The target is the CgmR-like C-terminal domain-containing protein of Acidovorax sp. Leaf78, annotated as a TetR transcriptional regulator. Its site is mostly helical and combines an acidic patch with small alanine side chains and a stretch bearing histidine and asparagine.

Target sequence: MWPIMSMAMLMARQHPQLPPLAAAPARATDAVFEDFLSDFRVHFDESLATEPAGAAQHIRAYVRALCGSVMADGGHQANHARAALQHPEYLAMWSEFIDELFAQDTVEPQVMLVCRYATGGLWYALLLGHAAPASDLQSLGEFLLALTVARE

Starting minibinder, 63 residues: SKSPEEIHREKVLTVMKRIKAAFKNKGIEMTADQFERAAELAVELVESGKFDITDDEIVEALR

The predicted pose of the binder on its target:
């Protein structure tokens, strides 16, 4: 089970110099990112709880949470993502979070690559403000899920 | 046990979620700027100890 990371833990893993204790109250940018991560983690944990144990369970849970989260919130998630991930250090931390999720699975390298880049493209589009139709997002999610179980 | 910094961060996160709920209750989609300003408001509310703010007051504060 992937644990919820505190902002201090995230900052330590990306930036070894933590903010001093005297600046201990969370910065507004830290709070936006932590809230964004917390919201996504709720969807991810819900999806993971329903996935059978298997070689692709974390990738599948991620794909479901991403596609479902976007569809459920409309433009809300996009605006939240832009606020949270506009800073390069938080975007890098988000990328490492995804890499850690994927590293827990043992799918074929081509499936791993397609899922990583396709979902990366969704985030890129969201950060640029490019709205994809909900049906396209659902169709892509279904396609990626099919790749994780099918040997074609 | 939790440090004072962890407690403060958890309170800010809790208030941030309360602010988002206020916008959701009123059917208002938050902009990216409003998400950032909501985080600033959350820090302010935690540090002042003011937790009895209404949905209308929250939305007005972040107009």
């Amino acid at each position: 089970m992937w644990p919820i990371m505190s902002m201090a833990m995230l900052m330590a893993r990306q930036h070894p110099q933590l903010p001093p204790l005297a600046a201990a109250p969370a910065r507004a940018t830290d709070a936006v990112f932590e809230d964004f991560l917390s919201d996504f983690r709720v969807h991810f944990d819900e999806s993971l709880a329903t996935e059978p144990a298997g070689a692709a369970q974390h990738i599948r849970a991620y794909v479901r949470a991403l596609c479902g989260s976007v569809m459920a919130d409309g433009g809300h998630q996009a605006n939240h993502a832009r606020a949270a991930l506009q800073h390069p250090e938080y975007l890098a931390m988000w990328s490492e979070f995804i890499d850690e999720l994927f590293a827990q699975d043992t799918v074929e390298p081509q499936v791993m690559l397609v899922c990583r880049y396709a979902t990366g493209g969704l985030w890129y589009a969201l950060l640029l403000g490019h709205a994809a139709p909900a049906s396209d997002l659902q169709s892509l999610g279904e396609f990626l899920l099919a790749l994780t179980v099918a040997r074609e | 046990s939790k440090s004072p910094e962890e407690i403060h961060r958890e309170k800010v996160l809790t208030v941030m979620k309360r602010i988002k709920a206020a916008f959701k209750n009123k059917g208002i989609e938050m902009t990216a700027d409003q998400f950032e300003r909501a985080a600033e408001l959350a820090v302010e509310l935690v540090e002042s100890g003011k937790f009895d703010i209404t949905d209308d007051e929250i939305v007005e504060a972040l107009r």

All structures and outcomes here are computed, with each substitution's effect inferred from a modelled interface and never measured.

At the start, the binder's first helix faces the acidic patch. Its Arg9 pairs with target Glu34, its Lys17 and Lys20 pair with Asp35 and Asp39, and its Leu13 and Met16 rest against Asp35. The following loop and second helix meet target Gly75, His76, Asn79, His80, Gln86 and Ala28. Each round makes one substitution in the template, meaning the best design so far.

Round 1. What is the binding consequence of E29K?

Prediction: Greatly reduced binding. In the template's loop, Glu29 lies against target Gly75 and His76 and hydrogen-bonds to the His76 backbone. With lysine, the complex cannot be placed reliably. Reversing the charge may remove a hydrogen-bond acceptor that secures the loop.

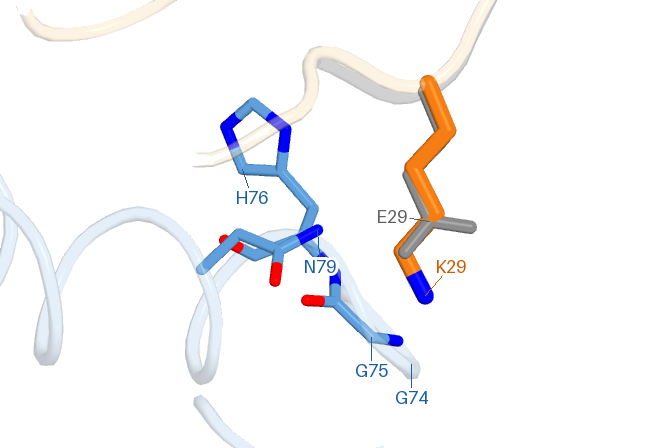
E29K overlaid on the template's pose near target Gly75, His76 and Asn79, with the old side chain gray, the new one orange and target residues blue. Here and below, any dashes link polar atoms that lie close in one sampled model; the discussion ignores those that don't recur across predictions.

Round 2. Would F35D tighten or loosen the grip on the target?

Prediction: Loosen it severely. Phe35, on the binder's second helix, nestles against target His76, Asn79 and His80. Aspartate yields no dependable model of the complex. A short, charged side chain probably cannot replace the ring's broad surface, and would be costly to bury.

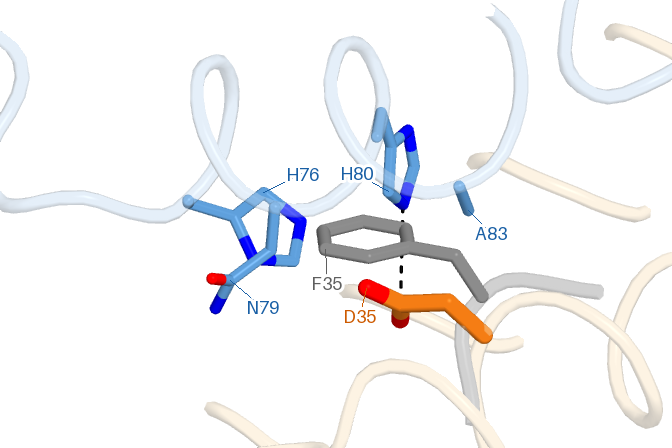
F35D beside target His76, Asn79, His80 and Ala83.

Round 3. What would you expect if E36L were applied to the binder?

Prediction: Stronger binding, probably. Glu36, on the second helix, hydrogen-bonds to target Gln86. Leucine gives up that bond and leans on target Ala83, while binder Glu29 gains a hydrogen bond to Asn79. Covering the alanine's methyl group seems worth more than a polar bond that must compete with water. The template now carries E36L.

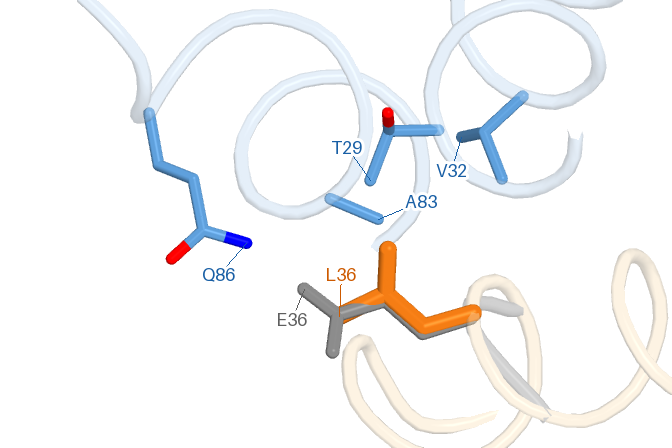
E36L among target Thr29, Val32, Ala83 and Gln86, with the old binder overlaid on the new pose.

Round 4. Does F35M hurt or help binding?

Prediction: It hurts badly. In the current template, Phe35 spans target His76, Asn79, His80 and Ala83. Methionine keeps His80 and Ala83 but lets go of His76 and Asn79. Being nonpolar is apparently not enough, since a slender, flexible chain covers less than a flat ring.

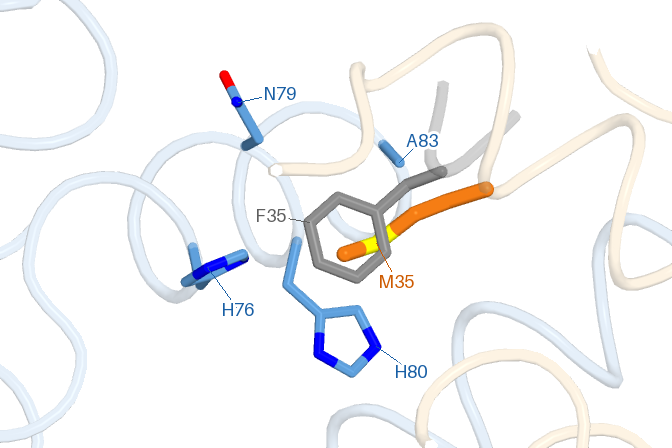
M16R's target partners aside, F35M is shown with target His76, Asn79, His80 and Ala83.

Round 5. How would you summarise the effect of M16R on binding?

Prediction: Much weaker binding. Met16, on the first helix, rests against target Asp35. Arginine also reaches Ala31 and forms salt bridges with Glu34 and Asp35, but the binder shifts. Its Leu13 comes away from Glu34 and Asp35, and its Lys17 loses the bridge to Asp35. The new charge seems to compete with neighbours already serving this patch.

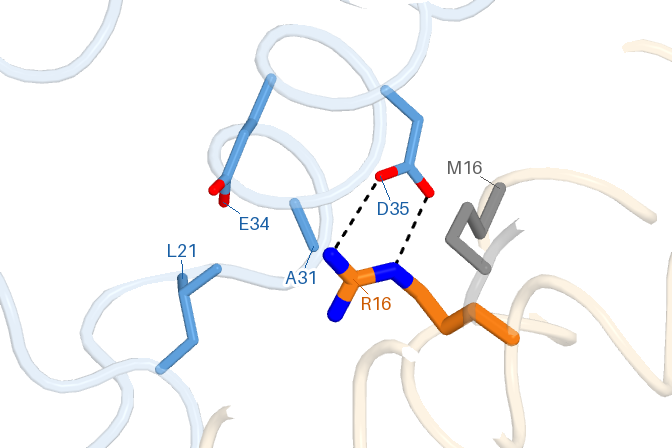
M16R near target Ala31, Glu34 and Asp35.

Round 6. Would the grip be tighter or looser with T31V?

Prediction: Looser. Thr31, in the loop just before the second helix, only grazes target Asn79, as does valine. Next door, binder Ala32 loses contact with target Ala83. Valine has threonine's shape without its hydroxyl, which suggests that the hydroxyl steadies the binder, perhaps by capping the helix.

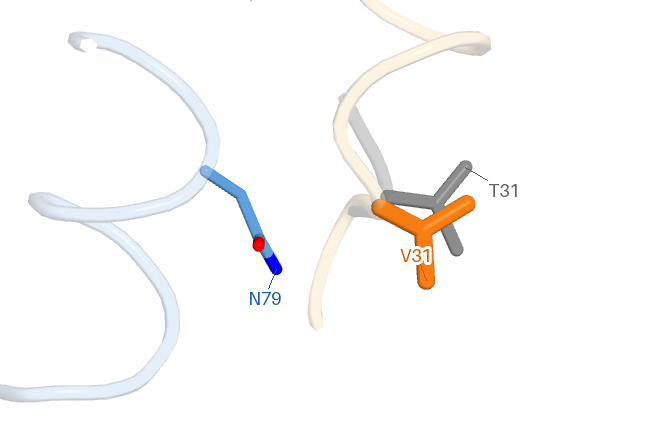
T31V next to target Asn79, with the old binder overlaid on the new pose.

Round 7. What should we expect from T31I?

Prediction: Weaker binding, likely. Isoleucine, like the threonine it replaces, merely brushes target Asn79, and binder Ala32 again parts from Ala83. The extra nonpolar bulk finds no new partner, and the missing hydroxyl remains a plausible cause.

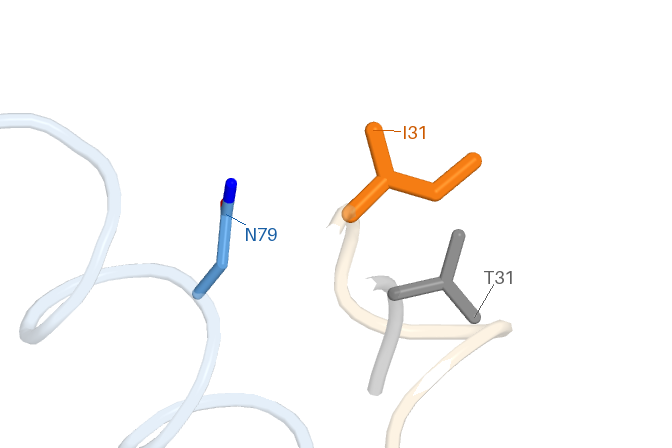
T31I alongside target Asn79.

Round 8. Say whether E47R hurts or helps binding.

Prediction: Neither. Glu47, late in the second helix, has no lasting contact with the target. With arginine the binder adopts a different pose, forming a salt bridge to target Glu34 while approaching the similarly charged Arg27. Attraction and repulsion may roughly cancel, so the template keeps glutamate.

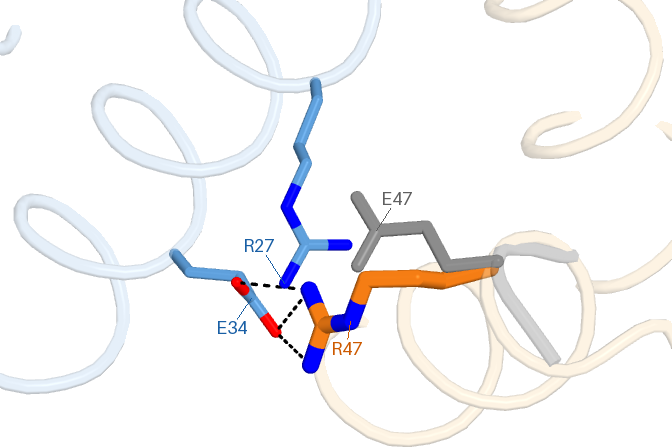
E47R with target Arg27 and Glu34, the old binder superposed on the new pose.

Round 9. What does L36D mean for binding?

Prediction: Sharply reduced binding. Aspartate trades leucine's contact with target Ala83 for a hydrogen bond to Gln86, and binder Ala32 slips off Asn79. Both acidic residues tried here bond to Gln86 and both fare worse than leucine, pointing to nonpolar contact as the more useful role.

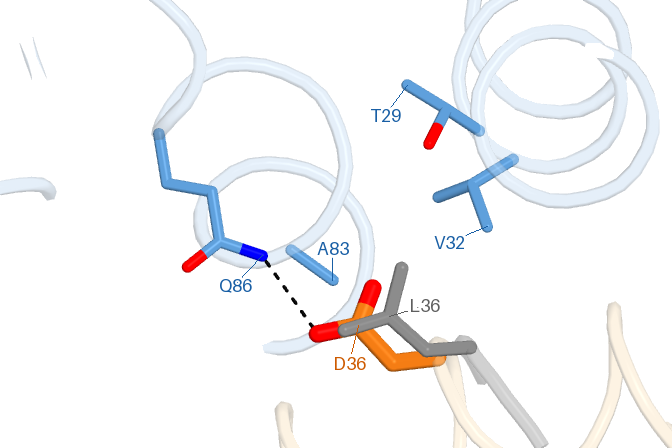
L36D among target Thr29, Val32, Ala83 and Gln86.

Round 10. Would F35L tighten or loosen the binder's hold?

Prediction: Loosen it greatly. Where phenylalanine covers target His76, Asn79, His80 and Ala83, leucine leaves the binder's placement uncertain. Alongside the methionine result, this suggests that the ring's size and flatness matter beyond its hydrophobicity.

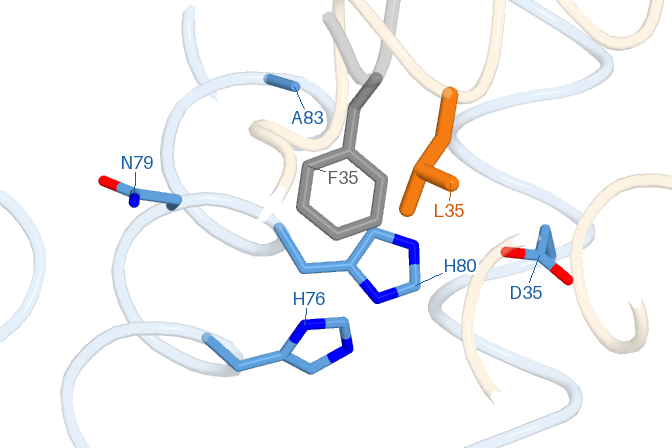
F35L overlaid on the template's pose near target His76, Asn79, His80 and Ala83.

Round 11. What would you expect if the binder carried E47V?

Prediction: Far weaker binding, likely. Neither glutamate nor valine holds a steady contact with the target, yet binder Lys17 loses its salt bridge to target Asp39. Local contacts do not explain so large a drop, although valine's poor suitability for helices could contribute.

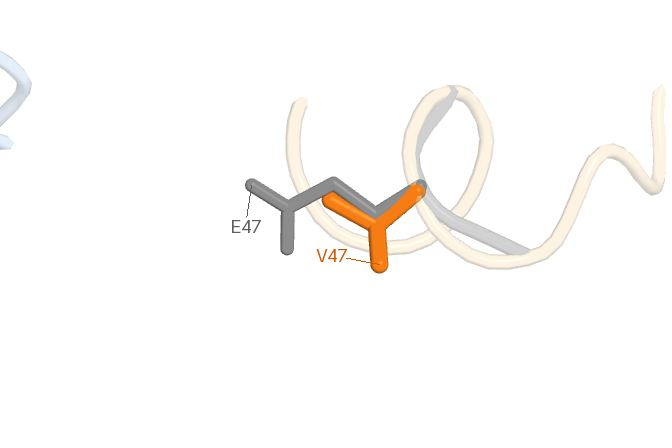
E47V, with the old binder overlaid on the new pose and no target residue near enough to draw.

Round 12. Is binding hurt or helped by A32Y?

Prediction: Hurt, and heavily. Ala32, at the start of the second helix, sits against target Asn79 and Ala83. Tyrosine reaches Arg82, Ala83 and Gln86, hydrogen-bonding to the last, but leaves Asn79. Binder Glu29 also loses its bond to Asn79. The bulky ring probably prevents the close approach that alanine allows.

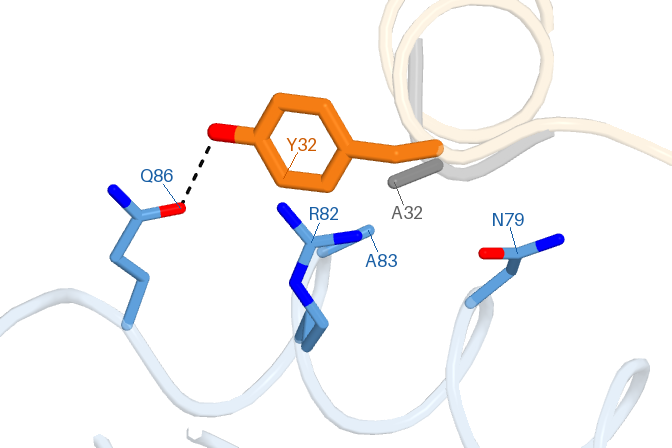
A32Y with target Asn79, Arg82, Ala83 and Gln86, the old binder superposed on the new pose.

Round 13. Summarise the binding consequence of E47M.

Prediction: Reduced binding. Glutamate has no steady partner, and methionine makes only glancing contact with target Pro25. The contacts offer little explanation. Since valine also loses ground while arginine holds level, this position may prefer a charged, water-friendly side chain.

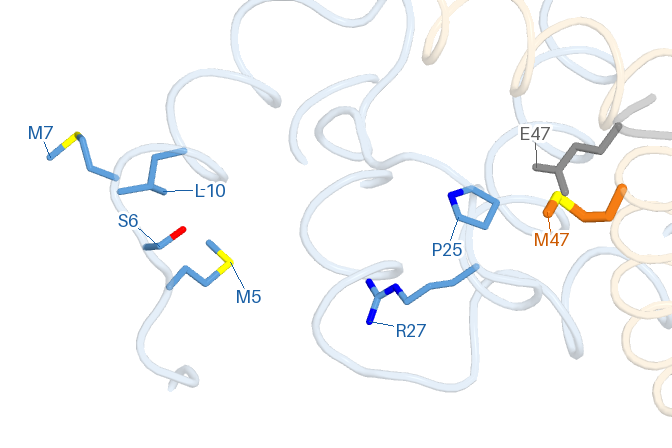
E47M near target Pro25 and Arg27.

Round 14. Does G49V tighten or loosen the grip?

Prediction: It loosens it. Position 49, in the loop after the second helix, stays clear of the target with either residue. Even so, the pose shifts, bringing binder Ala39 onto target Val32 and taking binder Ala32 off Ala83. Glycine may permit a backbone turn that valine strains.

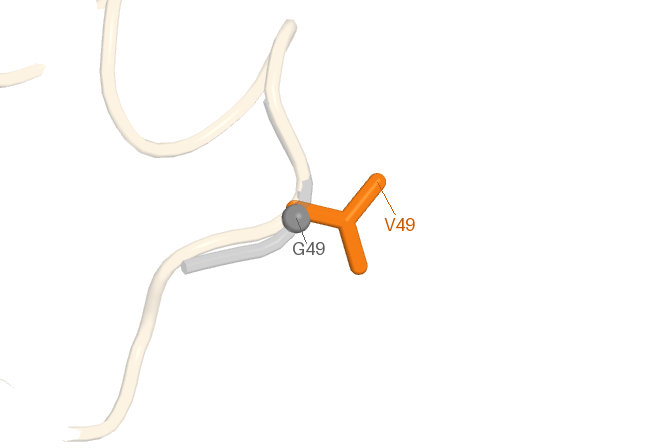
G49V, with the old binder overlaid on the new pose and no target residue within drawing range.

Round 15. What would you expect of M16L against the target?

Prediction: Stronger binding, probably. Leucine keeps methionine's contact with target Asp35 and adds Ala31. The pose shifts, so that binder Val43 meets target Arg27 and binder Glu47 forms a salt bridge with it. Arginine at position 16 also reached Ala31, so the benefit likely lies in a compact, uncharged fit that leaves neighbouring contacts intact. M16L joins E36L in the template.

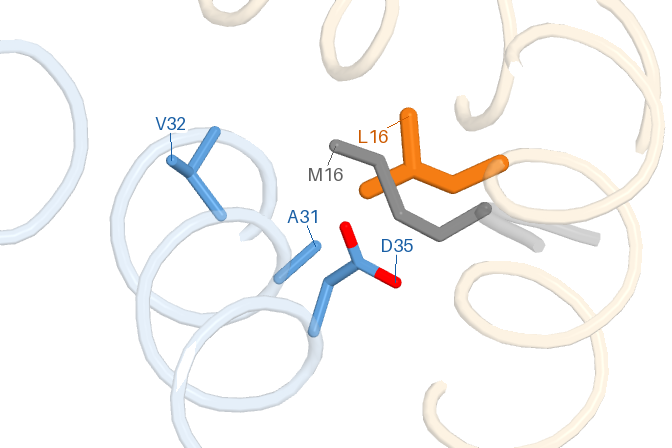
M16L beside target Ala31, Val32 and Asp35.

Round 16. Say whether T31H hurts or helps.

Prediction: It hurts. Histidine skims target Asn79 just as threonine does. Binder Leu36 gains contact with target Ala28 and Thr29, and Glu29 moves away from the like-charged Asp73, but binder Ala32 loses Asn79 and Val43 loses Arg27. Histidine too lacks threonine's hydroxyl, consistent with a structural role for that group.

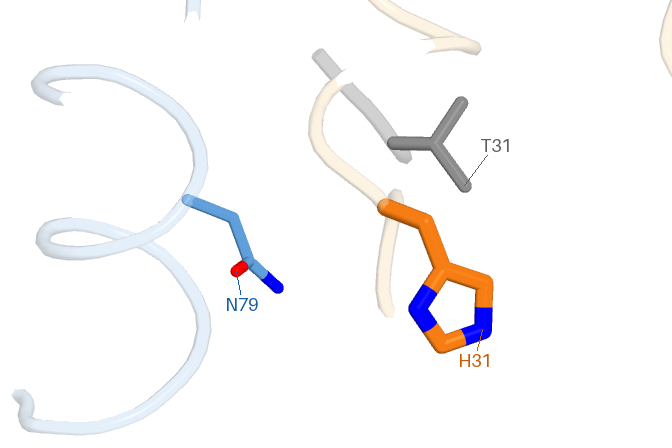
T31H next to target Asn79.

Round 17. What is the consequence of F35T for binding?

Prediction: Greatly reduced binding. Threonine touches target Val32 and Ala83 but abandons the ring's contacts with His76, Asn79 and His80. As with T31H, Glu29 draws away from Asp73 while binder Ala32 and Val43 lose their hold on Asn79 and Arg27. Threonine appears too small to fill the space.

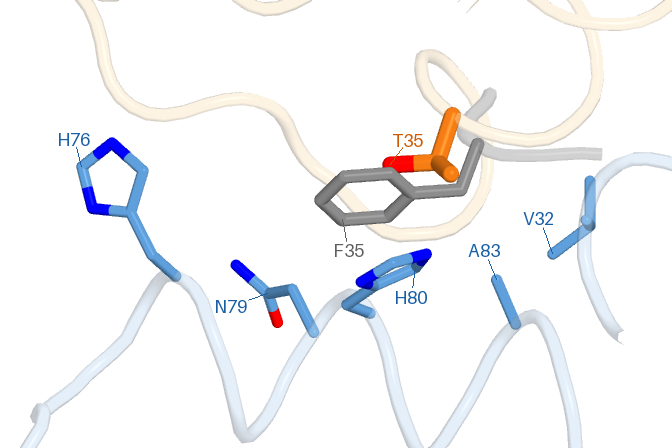
F35T among target Val32, His76, Asn79, His80 and Ala83.

The best design overall carries E36L and M16L. It is predicted to bind far better than the starting design, and its interface is modelled with confidence.

Final sequence: SKSPEEIHREKVLTVLKRIKAAFKNKGIEMTADQFLRAAELAVELVESGKFDITDDEIVEALR

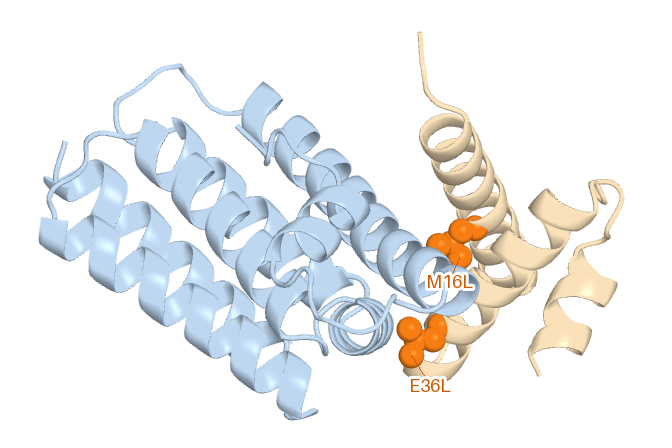
The whole final complex, with the target pale blue, the binder pale orange and the changed side chains, Leu16 and Leu36, as orange spheres.

For this target, the predictions favor phenylalanine at binder position 35, spread across target His76, Asn79, His80 and Ala83. They favor a small residue at 32 against Asn79 and Ala83, leucine at 36 against Ala83, and leucine at 16 against Ala31 and Asp35. Binder Arg9, Lys17 and Lys20 complement target Glu34, Asp35 and Asp39, with Leu13 packed alongside, though none of these binder positions was varied. Glutamate suits position 29, bonding to Asn79 despite nearby Asp73, and position 47, pairing with Arg27. Thr31 and Gly49 appear to support the binder's own shape.

The predictions argue against smaller, non-aromatic residues at 35, bulk at 32, acidic residues at 36, positive charge at 16 or 29, and nonpolar residues at 47. They favor a snug fit that preserves neighbouring contacts over a new salt bridge or hydrogen bond that displaces them.